Target, the type VI secretion system-associated protein TagF from Gammaproteobacteria: MNAELQTGLYGKLPAYGDFIFRNLNTSFITPWDEWLQHFISGSQEQMGDDWLDIYLTSPIWRFVLSPGVIDNNMWAGLMMPSVDRVGRYFPISIVKPVNSSITPVKFMLDHAHWFDAIETHCLSALDGSIDADILIAEVNNLELPVSENYQPTFNLGEMGPMLFGLNSTEDQMNVALPYILNAALTSSLSSFSLWQTSGSQLISPMLFTCQGLPPISGIASMLDGQWQQRDWKIPYNIQQGNL

Starting binder, a 126-residue nanobody: QVQLQESGGGLVQAGGSLRLSCAASERTSNPYLVGWFRQGPGKEREFAAAIIRLSDRTYYADSVKGRFTISRDNDKNTVYLQMNSLKPDDTAVYYCAATVYMGGLKISSPSSYSYWGQGTQVTVSS

The two are predicted to dock like this:
Amino acid sequence: MNAELQTGLYGKLPAYGDFIFRNLNTSFITPWDEWLQHFISGSQEQMGDDWLDIYLTSPIWRFVLSPGVIDNNMWAGLMMPSVDRVGRYFPISIVKPVNSSITPVKFMLDHAHWFDAIETHCLSALDGSIDADILIAEVNNLELPVSENYQPTFNLGEMGPMLFGLNSTEDQMNVALPYILNAALTSSLSSFSLWQTSGSQLISPMLFTCQGLPPISGIASMLDGQWQQRDWKIPYNIQQGNL
Amino acid sequence: QVQLQESGGGLVQAGGSLRLSCAASERTSNPYLVGWFRQGPGKEREFAAAIIRLSDRTYYADSVKGRFTISRDNDKNTVYLQMNSLKPDDTAVYYCAATVYMGGLKISSPSSYSYWGQGTQVTVSS
């Protein structure tokens, strides 16, 4: 893995008195930090006295950002609630630029173990077992196996009939699904992000997709699960209950 | 590694009180969340109470709300469960549990807790 494709981190950790970053430049950090500042300040304003309890138990979010969300790279990683040494709350993010030849959905499906591993290492930094330099070294030692991936043959923003050839009659629809989804999401949203959590006190396991980064008017729902009140749409009710 | 030691269990008459203690090891990490779970005879382990260290917010199962009080002592790194108005149905092994992480926590879910004590027996006689 060369230096330009290294996993980096940004945010706060309990062992440090201020913001920390590793292996990230301002072209990523600036827009990411702006979005996270709204994530924190907007939720604090909306939740008042309840904010701290909601924040401290809030989800670990795994994500993949298509090219064009931040920059020309696809980005993959996670964010979780954190705090610095002096008690100032701000998430810690572990993020990696990914070869843009793989689709966001396929990356998330194929590399669940990579997400599990970076989560485990990040939690060790939160409990103080390792510092940021050990954390970044450990996450950069992780294997990211090569996945079979096919390139688009044209600009996917174009409309029209499409077909997805299969290698044999034994191939199932699931082989084509990541490519079908990427074509559909690119056509309808242009640049998009895919988000997933196993849940929290207030949020059941779920995933969502949106154009760009989650909209500022709705990002507090990523903490408290008040999705419909902030104009999120729930097109299917796969899991009945509080969302 | 966090190690948890419960104490304060025993035999008590219905209507009586007990105070359980959960001492965490003196390590560099402090738990963000400490909870009490209990497992009665022939029953599944169930949530009783929890406290978040940073906010002091407390949580209680409906079955113990108003009777049990969870609290902590920062100087001793100890969490207490004060159990009042005890009933025979409160008879159980009480487990202290903790996690040193934040993020993705479900307060009443055992899966949110990374460290568990060995348990202390509470028996409430009728």

The site combined helical target residues (D50, L52, D53, L56, T57, L123, L126, D127), a strand patch (P81, S82, V83) and loops around S58 and S198 to Q201. The binder's CDR2 lay against target L52, D53 and L56, while CDR3 stretched across the site. Numbering ran sequentially along each chain, not by an antibody scheme. Structures and effects on binding alike were computed predictions, not measurements.

The first mutant combined S55F and Y101A, and its predicted binding verdict was strongly unfavorable. In CDR2, S55 had touched target L52 and hydrogen-bonded to D53; in CDR3, Y101 had rested on target L123. The mutant could not be placed reliably. Phenylalanine lacks serine's hydroxyl and alanine gives up tyrosine's ring, so either edit could have been responsible. The starting design remained the current lead.

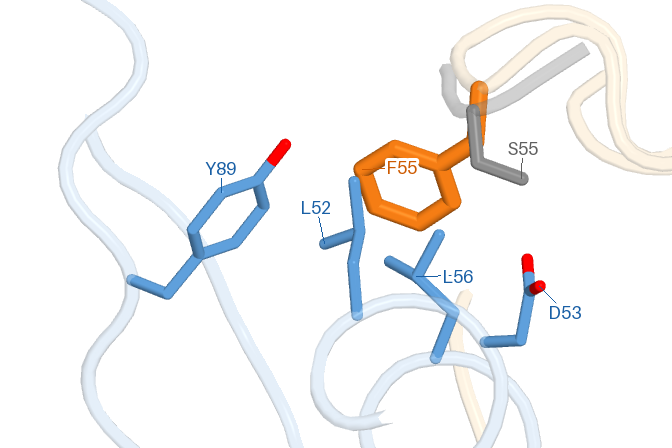
S55F laid onto the earlier pose near target L52, D53 and L56, with the old side chain gray, the new one orange and target residues blue. In every panel, a dashed line is a polar contact in that particular model; only those that persist from model to model count as bonds in the text.

Carrying G103Y, the binder was predicted to be far weaker than the current lead. The backbone of G103, in CDR3, had hydrogen-bonded to that of target L56, but with tyrosine no dependable pose emerged. Glycine fits tight spaces and adopts backbone angles that other residues resist, and either property may have been needed here. The edit was dropped.

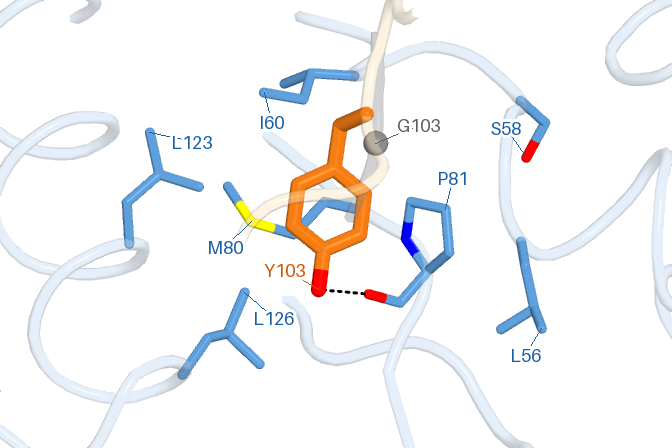
G103Y with target L56, S58, I60 and P81.

Scoring of Y32I with G104T placed predicted binding far below the current lead. Y32, in CDR1, had only grazed target P14, V83 and L126, whereas G104 had made a main-chain hydrogen bond with target S58. The mutant's placement was uncertain. A branched threonine might have distorted CDR3, but the pairing left the cause open, and neither edit was kept.

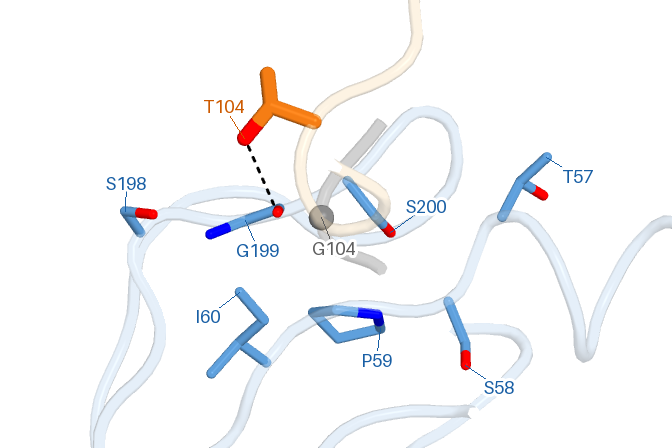
G104T with target T57, S58, P59 and S200.

As far as predicted binding went, M102Q was highly detrimental and was discarded. M102, in CDR3, had nestled among target L56, P81, S82 and V83, and the glutamine mutant found no trustworthy pose. The two side chains are similar in length, which suggested that this largely nonpolar pocket was a poor home for a polar amide.

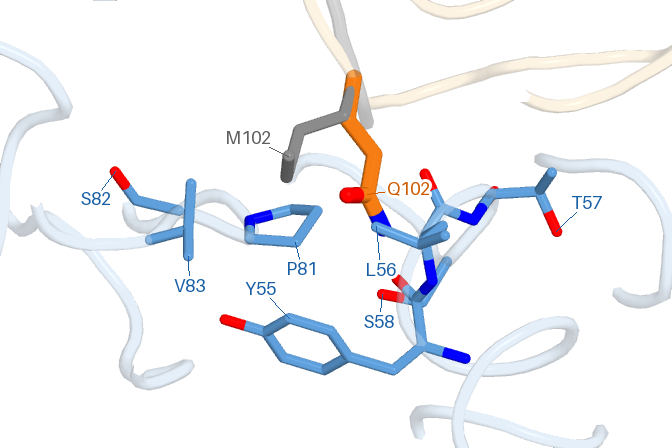
M102Q laid onto the earlier pose among target L56, P81, S82 and V83.

Once S55R and K106M were introduced, binding was expected to decrease relative to the current lead. R55 still touched target L52 but lost the hydrogen bond to D53, despite its complementary charge. In CDR3, K106 had lain along target G199 and S200, while M106 reached only S200. Binder L54 gained contact with target L52, and binder Y115 bonded to target D127, but the backbone bonds from binder G103 to target L56 and binder L105 to target T57 disappeared. Those losses plausibly outweighed the gains, and the pair was set aside.

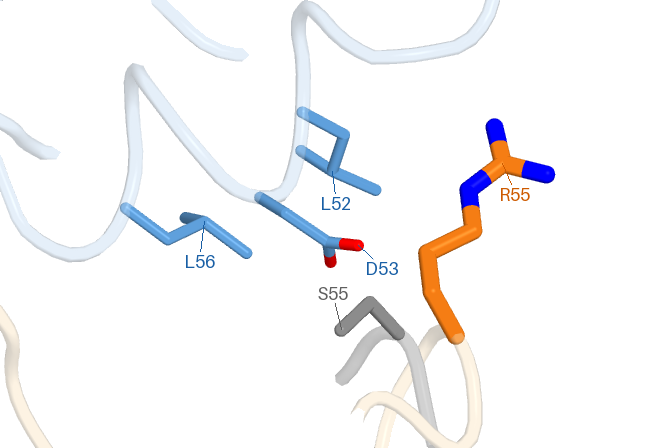
S55R beside target L52, D53 and L56.

For L54I with Y101L, the predicted binding verdict was favorable. Binder position 54, in CDR2, moved from target L56 to L52, and position 101 from target L123 to L126 and D127. Elsewhere, binder I52 met target D53, binder R57 added a salt bridge to target D50, and binder G104 added a backbone bond to target T57, although binder S55 left target L52. The compact aliphatic side chains may have let both loops settle better, but neither edit could be credited alone. This mutant became the current lead.

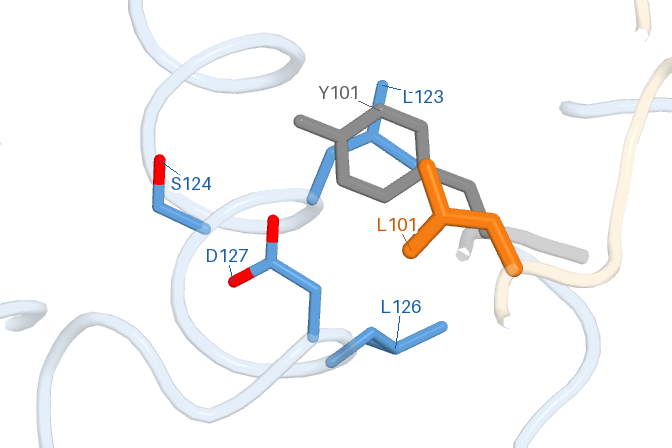
Y101L beside target L123, L126 and D127.

With L105M, the binder was probably weaker than the current lead, according to the prediction. L105, in CDR3, had leaned on target T57 and made backbone bonds with both T57 and Q201. Methionine kept the T57 contact and the Q201 bond but not the T57 bond. Binder G104 also lost its bond to target T57, and binder K106 its bond to the backbone of target S198. Branched leucine seemed to hold this stretch in register better than flexible methionine, and it stayed.

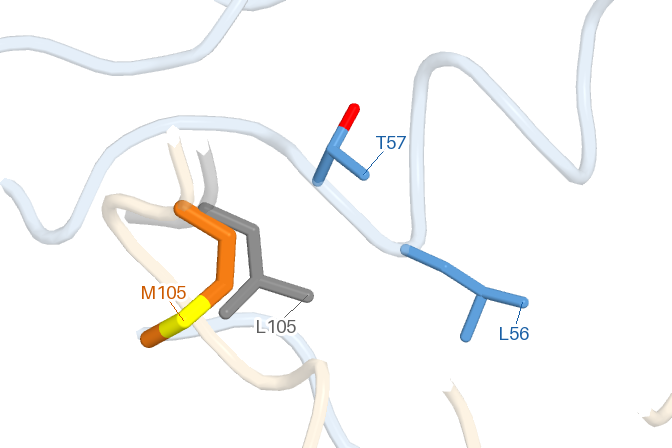
L105M beside target L56 and T57.

Scoring of S55T put its predicted binding above the current lead. Threonine preserved serine's hydrogen bond to target D53 and added close contact with L52 and D53. Binder I54 lost its contact with target L52, and binder R57 its salt bridge to target D50. Keeping the hydroxyl while adding a methyl group apparently suited this partly acidic, partly greasy spot. The edit was carried forward into the current lead.

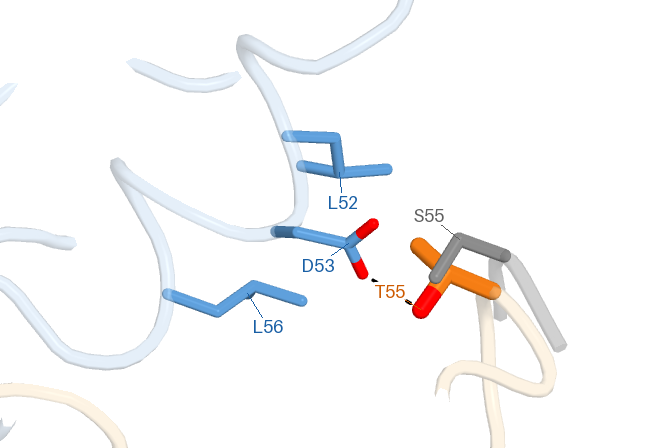
S55T beside target L52, D53 and L56.

In terms of modelled binding, G103L with K106Y was severely detrimental. G103 had supplied the backbone bond to target L56, and K106 had bonded to the backbone of target S198 while lying against G199 and S200. No reliable complex was obtained. The result echoed G103Y and fitted a need for glycine there, though K106Y could also have contributed. Both edits were dropped.

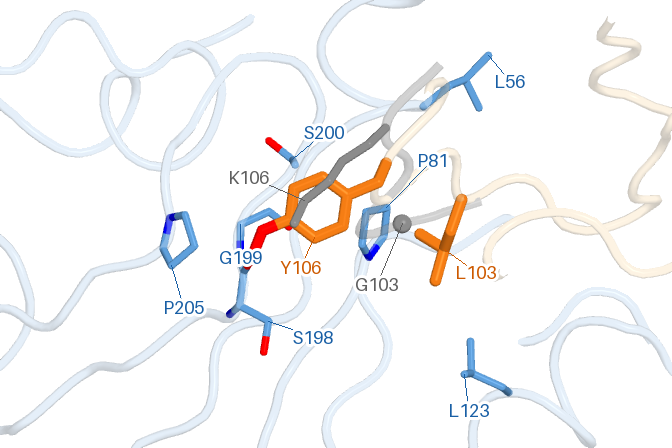
G103L and K106Y with target L56, P81, S198, G199 and S200.

When Y32I was made alone, binding was expected to increase over the current lead. Y32 had by then been resting on target L56, whereas I32 made no persistent target contact, and binder V100 lost its contact with target D127. The contacts did not explain the gain. It did point to G104T as the likelier problem in the earlier pair, although the background had since changed. Y32I joined the current lead.

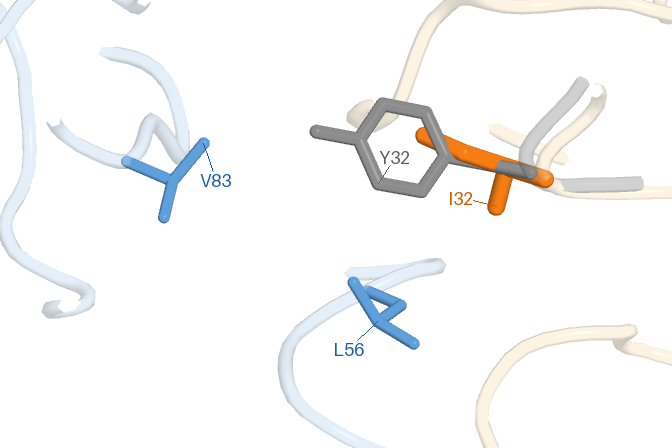
Y32I near target L56 and V83.

Looking at R57S, the predicted binding verdict was about neutral. In CDR2, R57 had pressed against target D53 and formed a salt bridge with it. Serine offered a hydrogen bond instead, and binder V100 regained target D127. A small neutral donor apparently served about as well as the charge, but with no clear gain the current lead kept arginine.

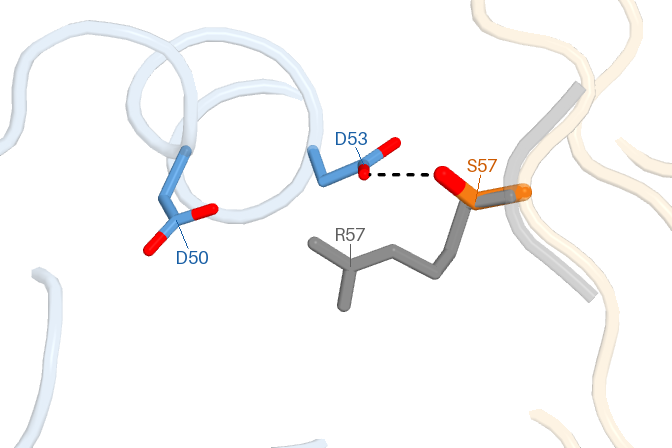
R57S near target D50 and D53.

Bearing M102E and L105G, the binder was predicted to be much weaker than the current lead. The pose shifted, and E102 only skimmed target L56, T57, S58, P81 and S200 instead of filling methionine's pocket. G105 kept the backbone bond to target Q201 and added one to G199, but lost leucine's hold on T57. Binder S29 and V100 gained target D127, and binder I32 reached target L56. However, binder L101 left target D127, and binder G103 and G104 lost their backbone bonds to target L56 and T57. A charge at the nonpolar pocket and a looser loop were both plausible causes, and neither edit was retained.

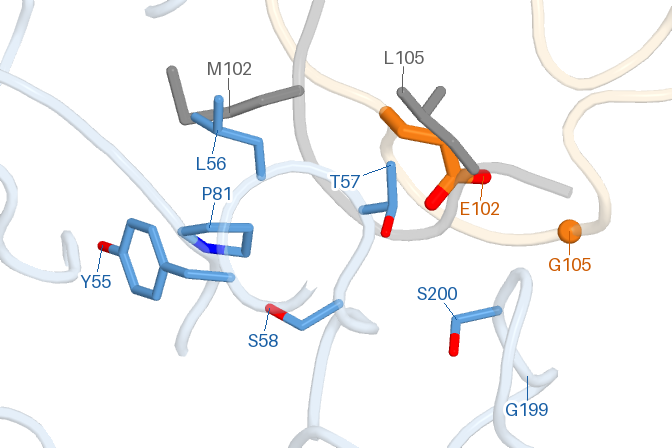
M102E and L105G with target L56, T57, S58, P81 and G199.

Scoring of R57N with M102W left predicted binding far below the current lead. N57 still touched target D53, trading the salt bridge for a hydrogen bond, and binder Y59 also bonded to D53. W102 contacted target L56, P81 and V83 and exchanged S82 for Y89, while binder L101 lost target L126 and binder G104 its bond to target T57. Since serine had been tolerated at binder position 57, suspicion fell on the bulky tryptophan displacing its neighbors, though it was not tested alone. The pair was discarded.

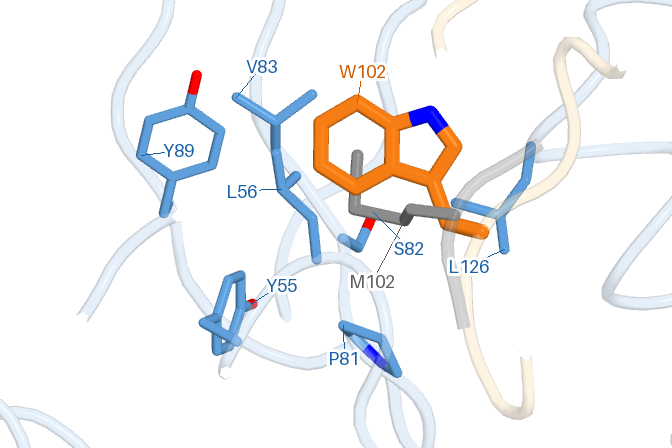
M102W among target L56, P81, S82, V83 and Y89.

For predicted binding to the target, I107F was detrimental and was not kept. Like I107, the new CDR3 residue lay against target Q201 and hydrogen-bonded to it through the binder backbone. The unchanged contacts left the decline unexplained.

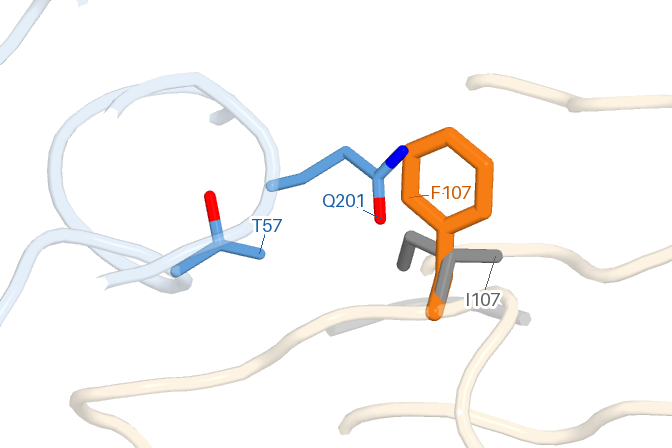
I107F beside target T57 and Q201.

The best design carried Y32I, L54I, S55T and Y101L, with a confidently modelled interface and predicted binding far better than at the start: QVQLQESGGGLVQAGGSLRLSCAASERTSNPILVGWFRQGPGKEREFAAAIIRITDRTYYADSVKGRFTISRDNDKNTVYLQMNSLKPDDTAVYYCAATVLMGGLKISSPSSYSYWGQGTQVTVSS

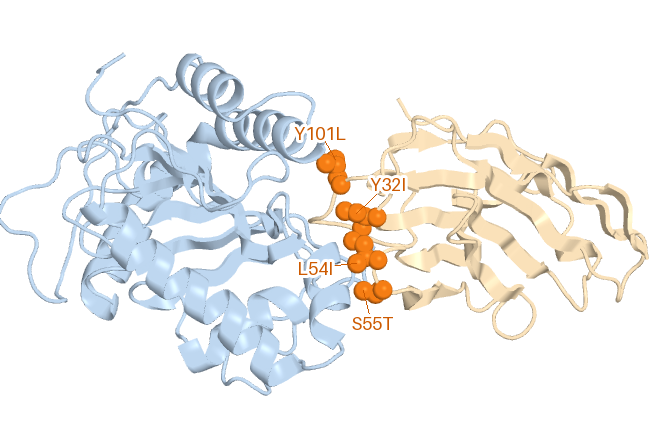
The whole final complex, with the target pale blue, the binder pale orange and side chains that differ from the start as orange spheres.

Overall, the predictions favored a CDR3 held by backbone hydrogen bonds, from binder G103, G104 and L105 to target L56, T57, S58 and Q201. They favored glycine at binder positions 103 and 104, leucine at 105, isoleucine at 107, and a slim, nonpolar methionine at 102 in the pocket of target L56, P81, S82 and V83. Binder K106, along target S198 to S200, was worth keeping, though it was never changed alone.

Around this core, they favored modest aliphatic side chains: binder L101 against target L123, L126 and D127, paired with binder I54 against target L56, and isoleucine rather than tyrosine at binder position 32. Target D53 was best served by threonine at binder position 55 and by a hydrogen-bond donor, not necessarily charged, at 57. The predictions argued against replacing either glycine, putting polar, charged or bulky residues at 102, or placing large side chains at 55 or an aromatic ring at 107.